Q: The target is a DUF2750 domain-containing protein from the Rhizobium/Agrobacterium group: MKEESVSKIKQILPATENWYRVLGSKDAPQFERVIFWAIVNDGEGDVVVGVPRENIGVIGAVSEWLSDVAGYIEIEPSQVSWLAEHPEELEQYNLVWGEG

The starting nanobody, numbered sequentially rather than by an antibody scheme, is: QVQLQESGGGLVQAGGSLRLSCTTSGFTSSIGIISWFRQAPGEEREFVGAIVTPSGLTDYADSVKGRFTISRDNAKNTFYLQMNSLKTEDTAVYYCAALLNLQTYFNRASGVDYWGQGTQVTVSS

The predicted pose of the binder on its target:
Amino acid sequence: MKEESVSKIKQILPATENWYRVLGSKDAPQFERVIFWAIVNDGEGDVVVGVPRENIGVIGAVSEWLSDVAGYIEIEPSQVSWLAEHPEELEQYNLVWGEG
Amino acid sequence: QVQLQESGGGLVQAGGSLRLSCTTSGFTSSIGIISWFRQAPGEEREFVGAIVTPSGLTDYADSVKGRFTISRDNAKNTFYLQMNSLKTEDTAVYYCAALLNLQTYFNRASGVDYWGQGTQVTVSS
């Protein structure tokens, strides 16, 4: 329920570099380009949230921004398809998959 | 070898200013957040402020907001904490901290991946 996890956006700015949030699973990663960066207080503390185009219609629903995200990586757009086909190469990044 | 090295601490009179530096080296992946914490004797480490490297967004503890500013020198992998209008309660060891993963609570010490060794700041009345 969004009411129980309502969070407050403290700051938000447009992203200017090629960052992607990584979702899905270790064997089938999904990549969403970050278009805004936000600092959000979720009642437990302050966190950084990368907002992708896919979440624009739900700005303010911070729990959905944090759910199932393995992490954020800076890569060129041309690398996205290759990394999707070679997920073992993601081991060089500090990603935390939700299966643990 | 991953290292964070603070410098610029010292003795300063109340009302004065001081700039701390944090030089990063040996990191093979991008640092997501650089935070500053401080610790007075007998106290736990207290969040001071942070800079989110992808965006340049900064955040500060209420006790220092408006007086302290964090900035970055991309050419040298150096981050600064500019401390103005210093008060005696600002006396502490100041630590630079690196968080590699953006998905963590950056205003908590438990979220820190790497710590510097600290630099003493002493504010005299």

A: All structures and binding changes here are computed, and none is confirmed by measurement.

Q: Would one expect R108Y to bind the target less well than the starting design?

A: No, comparable binding is expected. In the binder's CDR3, Arg108 forms a salt bridge with target Glu44 and a hydrogen bond to its backbone. Tyrosine keeps only the hydrogen bond, which suggests the salt bridge adds little. The starting design remains the parent, the best so far.

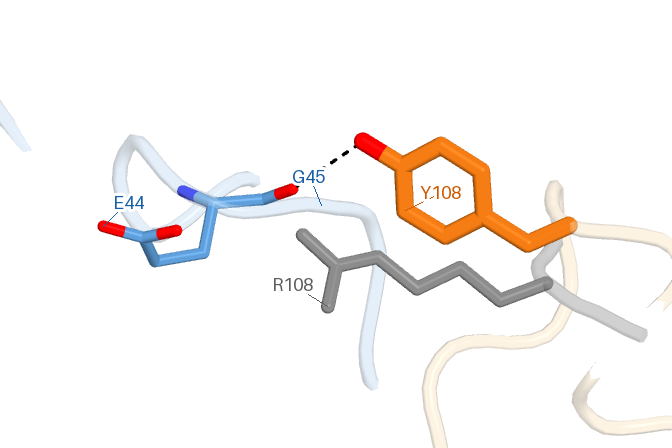
R108Y beside target Glu44 and Gly45, with the old side chain gray, the new one orange and target residues blue. Dashes in these pictures mark polar contacts in a single prediction; a bond that most other predictions lack is treated as absent in the text.

Q: Is L102I+Y105F+F106E+N107D predicted to bind more tightly or more loosely than the parent?

A: Far more loosely, by prediction, so it is dropped. In the parent, Leu102 rests against target Trp19, Trp37, Val48 and Tyr72, while Tyr105, Phe106 and Asn107 cover target Ile39, Asp42 and the stretch from Glu44 to Val48. The variant cannot be placed reliably. Adding acids beside an acidic patch is a plausible cause, but this step isolates no mutation.

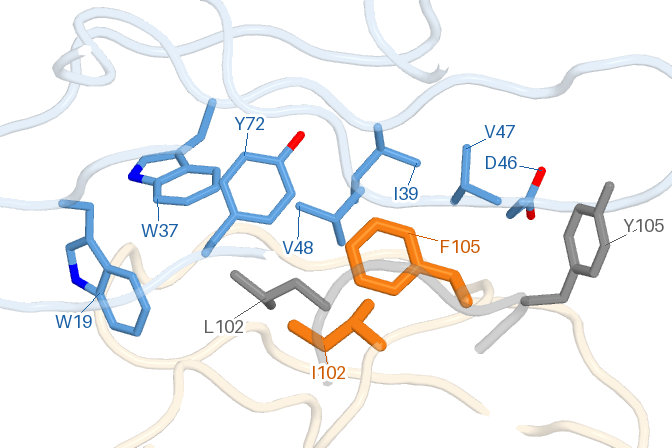
Y105F and L102I laid onto the parent's pose, near target Trp19, Trp37, Val47, Val48 and Tyr72.

Q: What is the verdict on F106E alone?

A: Strongly unfavourable; predicted binding falls sharply, and the parent stays. The binder's Phe106 lies against target Ile39, Asp46, Val47 and Val48, with a backbone hydrogen bond to Asp46. No dependable pose emerges with glutamate, which probably sacrifices hydrophobic packing while bringing a negative charge near that aspartate.

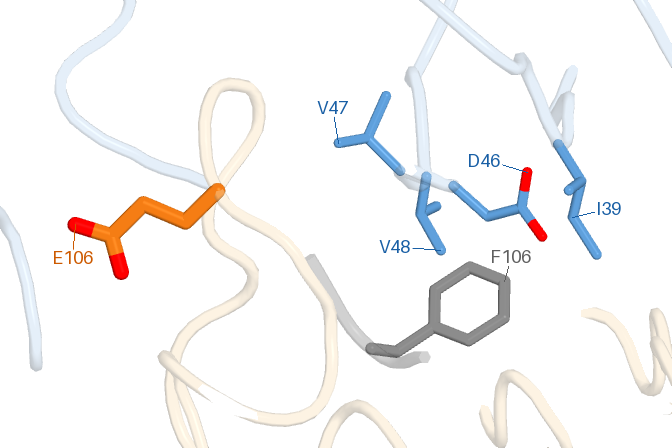
F106E laid onto the parent's pose, with target Ile39, Asp46, Val47 and Val48.

Q: Suppose N107D is introduced alone. Is binding predicted to drop?

A: Yes, steeply, so it is not kept. The binder's Asn107 touches target Asp46 and hydrogen-bonds to both its side chain and backbone. The variant's binding mode is uncertain, but aspartate has nearly the same shape as asparagine, so charge repulsion and the missing hydrogen-bond donor are the likely problems.

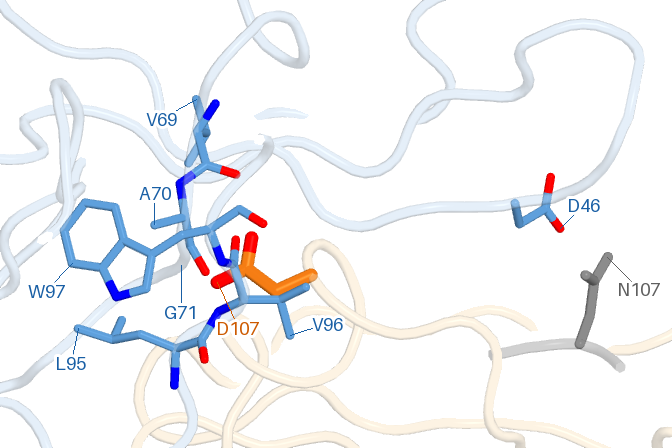
N107D laid onto the parent's pose, with target residues including Asp46, Ala70 and Val96.

Q: What consequence does S30I+P54W+N101E+R108G have for binding?

A: Predicted binding becomes much weaker, and the set is discarded. In the parent, Ser30 grazes the target, Pro54 sits against target Trp19 and Trp37, Asn101 hydrogen-bonds to the backbone of target Asn94, and Arg108 pairs with target Glu44. Crowding by the new tryptophan or a more negative CDR3 could be responsible, but without a trustworthy pose the cause stays open.

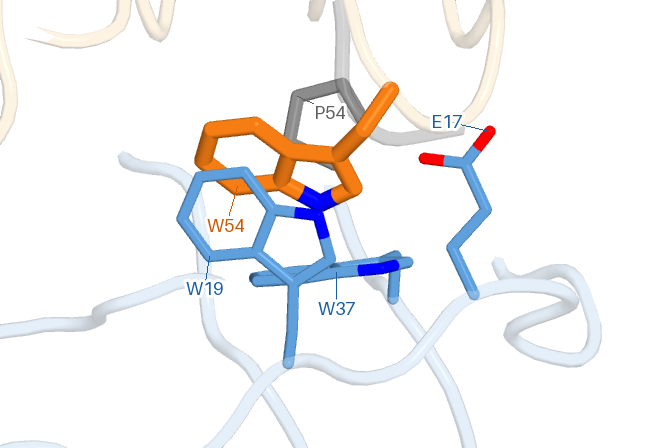
P54W laid onto the parent's pose, beside target Glu17, Trp19 and Trp37.

Q: Is weaker binding predicted for L57M?

A: No, better binding is expected, and this becomes the parent. In CDR2, Leu57 contacts target Gln11 and a hydrophobic patch of Leu13, Trp37, Ala38 and Ile39. Methionine keeps the patch and loses Gln11. Its flexible chain may fit more easily, though the contacts alone do not explain the gain.

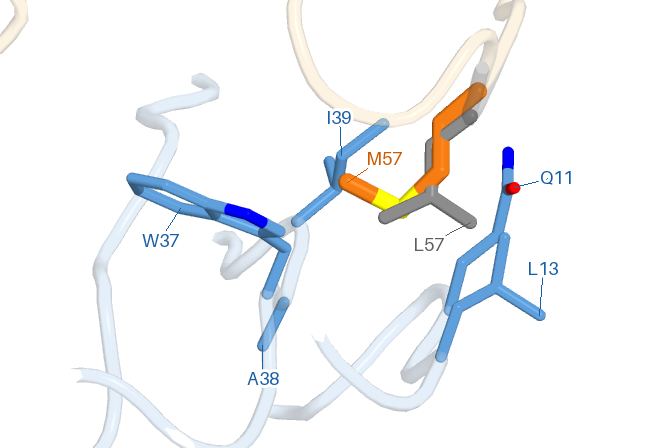
L57M among target Gln11, Leu13, Trp37, Ala38 and Ile39.

Q: Does A109P tighten or loosen modelled binding?

A: Neither; it is predicted to bind about as well. Neither alanine nor proline makes lasting contact with the target from this CDR3 position, and the parent keeps alanine.

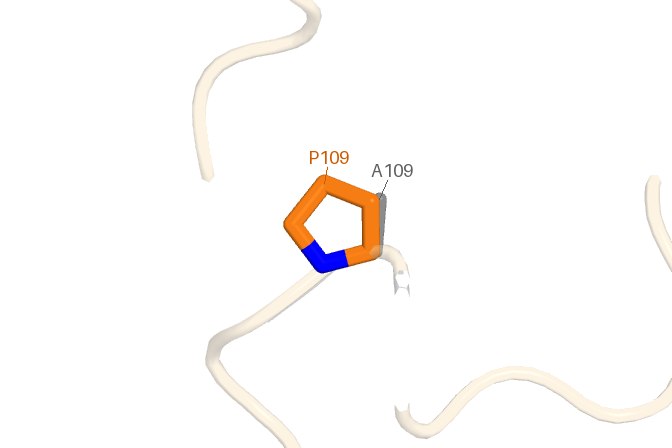
A109P, with no target residue close enough to draw.

Q: What verdict would you give N107R?

A: Favourable; predicted binding goes up, making this the new parent. Arginine replaces asparagine's hydrogen bonds to target Asp46 with a salt bridge, despite lying near the positive target Lys10. Given the result with aspartate, charge complementarity is a reasonable explanation.

Other contacts shift too. Binder Asp59 loses its salt bridge to target Lys10, binder Phe106 loses its backbone hydrogen bond, and binder Gln103 moves its hydrogen bond from the backbone of target Val69 to that of Leu66.

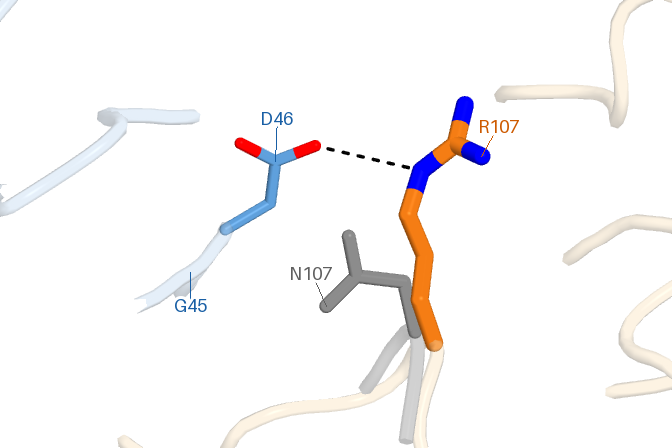
N107R beside target Gly45 and Asp46.

Q: With F106L, is binding predicted to drop?

A: Yes, it is predicted to drop, so phenylalanine stays. Leucine still reaches target Ile39 and Val48 and restores the backbone bond to Asp46, but no longer packs against Asp46 or Val47. Binder Arg107 also loses its packing against target Asp46. The site seems to need the ring's breadth as well as its hydrophobicity.

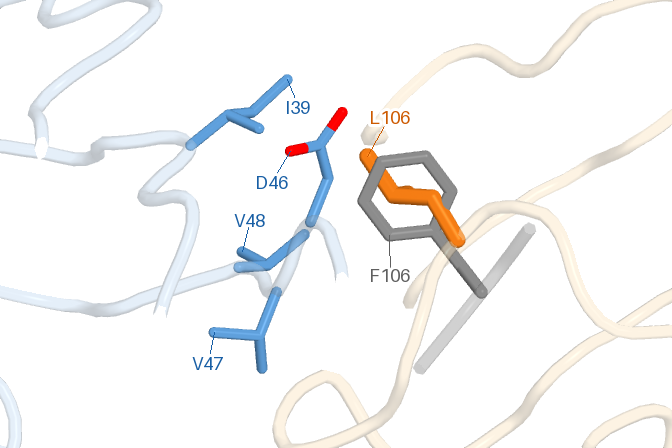
F106L against target Ile39, Asp46, Val47 and Val48.

Q: What does T104V do to binding?

A: Computed binding is essentially unchanged, and the parent stands. Threonine and the similarly sized valine both merely brush target Asp46 and Val47 from CDR3, with valine also skimming Val48. The hydroxyl appears dispensable.

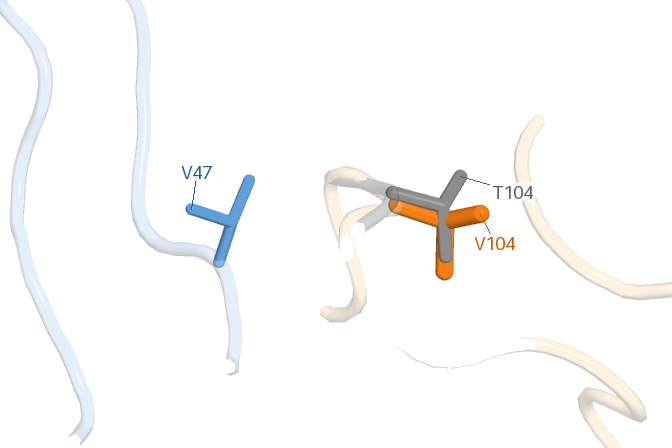
T104V near target Val47.

Q: Would one expect Q103H to bind less well than the parent?

A: No, similar binding is expected, and glutamine is retained. In CDR3, Gln103 contacts target Leu66, Val69 and Tyr72, hydrogen-bonding to Tyr72 and the Leu66 backbone. Histidine keeps only the Leu66 interactions, while binder Phe106 regains its backbone bond to target Asp46. Either that compensates or the lost contacts matter little.

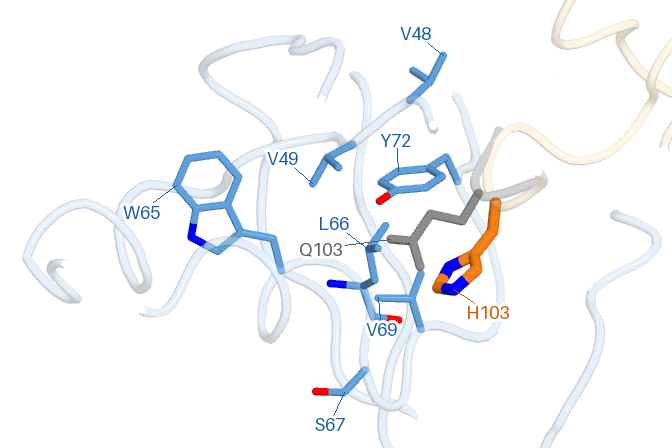
Q103H with target residues including Leu66, Val69 and Tyr72.

Q: Is G32K+N101R+T104V+D113N expected to be a tighter or looser binder than the parent?

A: Tighter, by prediction, and all four mutations carry forward. In CDR1, Gly32 has no stable contact, whereas lysine lies against target Trp19 and Tyr72 and hydrogen-bonds to the Tyr72 backbone. Its long hydrocarbon stem suits aromatic surfaces. In CDR3, Arg101 trades asparagine's hydrogen bond to target Asn94 for one to the Ala70 backbone, plus packing against Val96.

Binder Val104 remains marginal, and position 113 has no steady contact before or after. Binder Gln103 gains a backbone bond with target Val48. The new lysine and arginine contacts may explain the gain, but neither mutation is tested alone.

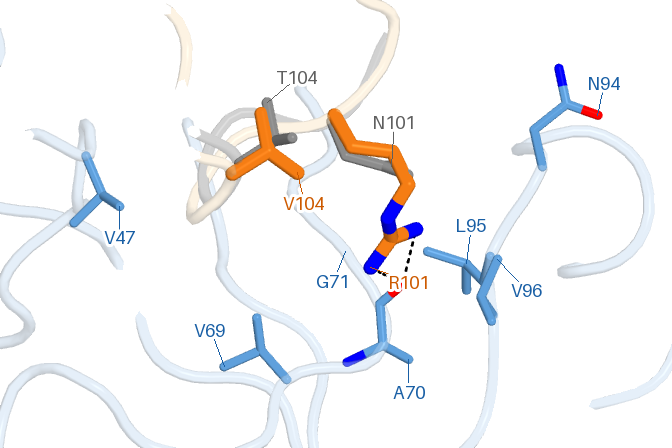
N101R and T104V with target residues including Val47, Ala70, Asn94 and Val96.

Q: What is the verdict on the reversal M57L?

A: Neutral; predicted binding is flat, and methionine stays. Leucine picks up target Gln11 and loses Ile39, keeping Leu13, Trp37 and Ala38. Methionine's earlier advantage may therefore depend on the rest of the binder.

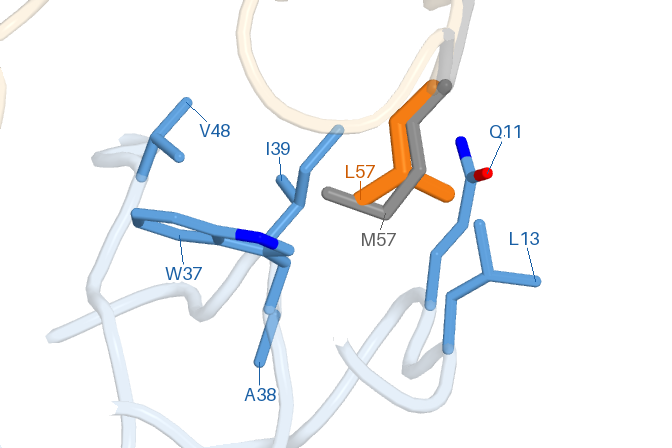
M57L among target Gln11, Leu13, Trp37, Ala38, Ile39 and Val48.

Q: Assume Q103F is introduced. Is binding predicted to fall?

A: Yes, it is predicted to fall, so the parent stands. Its Gln103 now touches target Val49 and Tyr72 and hydrogen-bonds to Tyr72 and the Ser67 backbone. Phenylalanine loses those bonds, keeps the backbone pairing with target Val48, and lies against Val47, Val49, Val62 and Leu66. Despite this hydrophobic contact, the bulky ring may fit the site poorly.

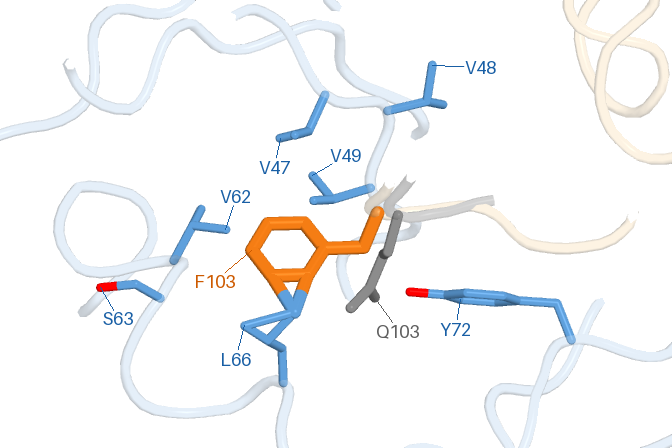
Q103F with target residues including Val47, Val49, Val62, Leu66 and Tyr72.

Q: What consequence does Y105F have?

A: Little; modelled binding is about the same, and tyrosine stays. Either ring lies along target Asp42, Glu44, Gly45 and Val47. Only the hydrogen bond to Asp42 disappears, suggesting that the hydroxyl contributes little.

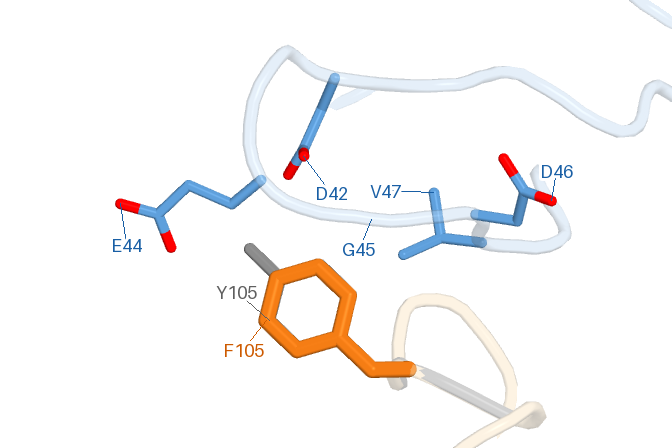
Y105F along target Asp42, Glu44, Gly45, Asp46 and Val47.

Q: Is K32P+S55G+V104I+R108E expected to bind less well than the parent?

A: Yes, weaker binding is predicted, and the set is dropped. Binder Pro32 loses lysine's hold on target Tyr72 and only grazes Trp19. In CDR2, Gly55 gives up serine's packing against target Trp37. Binder Ile104 stays peripheral, and Glu108 loses the hydrogen bond to target Glu44, whose charge may repel it. New contacts from binder Ser30 and Met57 apparently do not compensate, though no single mutation can be blamed.

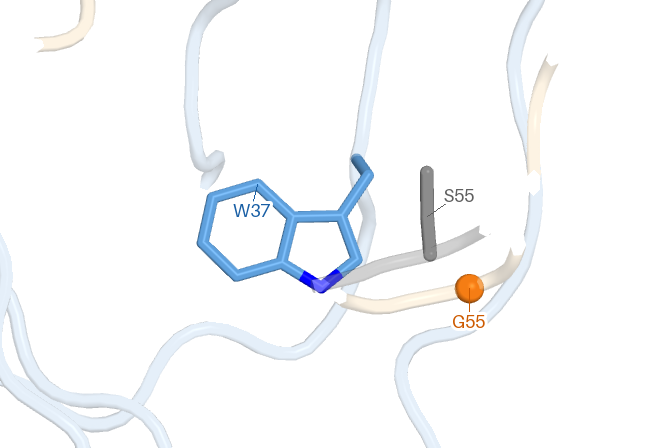
S55G beside target Trp37.

Q: Is D59N+Q103W+F106Y+R107K expected to bind more tightly or more loosely?

A: More loosely in the prediction, so the parent remains. Binder Asn59 removes a negative charge near target Asp46, while binder Tyr106 and Lys107 preserve their predecessors' contacts. Binder Trp103 keeps the backbone pairing but loses glutamine's side-chain hydrogen bonds, settling against target Val47, Val49 and Ser63. Binder Arg101 also loses its bond to target Ala70. The resemblance to Q103F makes tryptophan a suspect, without isolating it.

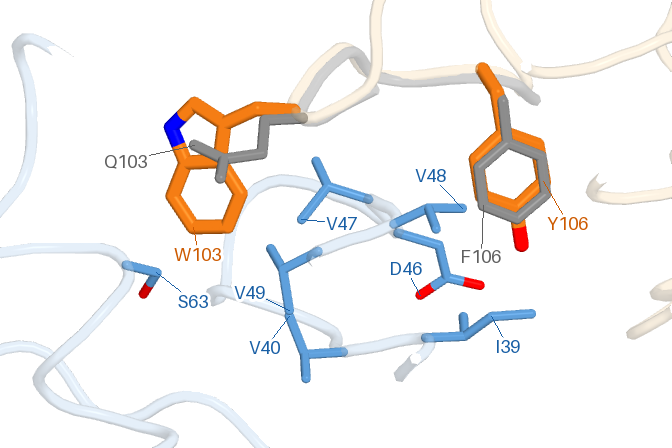
Q103W and F106Y with target residues including Ile39, Asp46, Val47, Val49 and Ser63.

Q: What verdict would you give Q103G?

A: Neutral; predicted binding stays level, and the parent keeps glutamine. Glycine loses every side-chain contact yet retains the backbone hydrogen bond with target Val48. This suggests that phenylalanine's penalty comes from its bulk more than from the loss of glutamine's bonds.

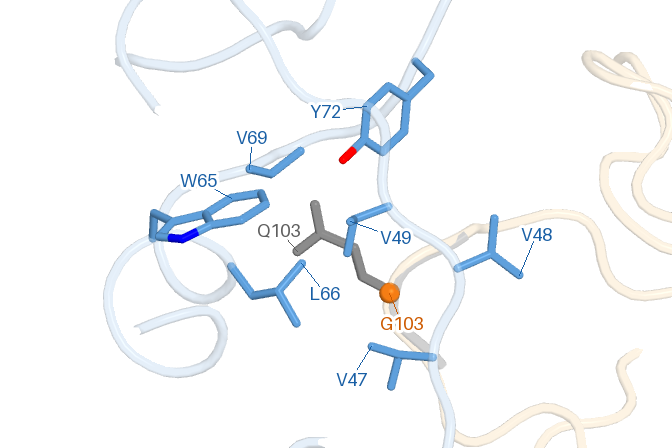
Q103G with target residues including Val48, Val49, Leu66 and Tyr72.

Q: Which design comes out best overall?

A: The one carrying G32K+L57M+N101R+T104V+N107R+D113N. It has a confidently modelled interface and is predicted to bind far better than the start: QVQLQESGGGLVQAGGSLRLSCTTSGFTSSIKIISWFRQAPGEEREFVGAIVTPSGMTDYADSVKGRFTISRDNAKNTFYLQMNSLKTEDTAVYYCAALLRLQVYFRRASGVNYWGQGTQVTVSS

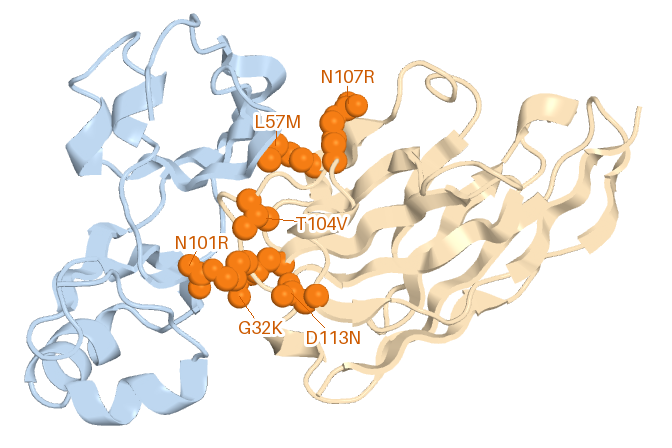
The final complex, with the target pale blue, the binder pale orange and side chains that differ from the start as orange spheres.

Q: What does this target want from a binder?

A: The predictions favour hydrophobic cover for the target's strands and a positive charge beside its Asp46. The clearest preferences are in CDR3: phenylalanine at 106, spanning target Ile39, Val47 and Val48, and arginine at 107, paired with target Asp46.

Methionine or leucine at binder position 57 suits the patch around target Leu13 and Trp37, and either tyrosine or phenylalanine serves at 105. Binder Lys32 and Arg101 reach the target's backbone and are favoured as part of a group. Binder Pro54 and Leu102 cover the target's aromatic residues, though neither is varied alone. At binder position 103, backbone pairing with target Val48 appears sufficient, and positions 104, 108 and 109 tolerate the single mutations tried.

The predictions argue against acidic residues at binder positions 106 and 107, shrinking 106 to leucine, and a bulky hydrophobic ring at 103.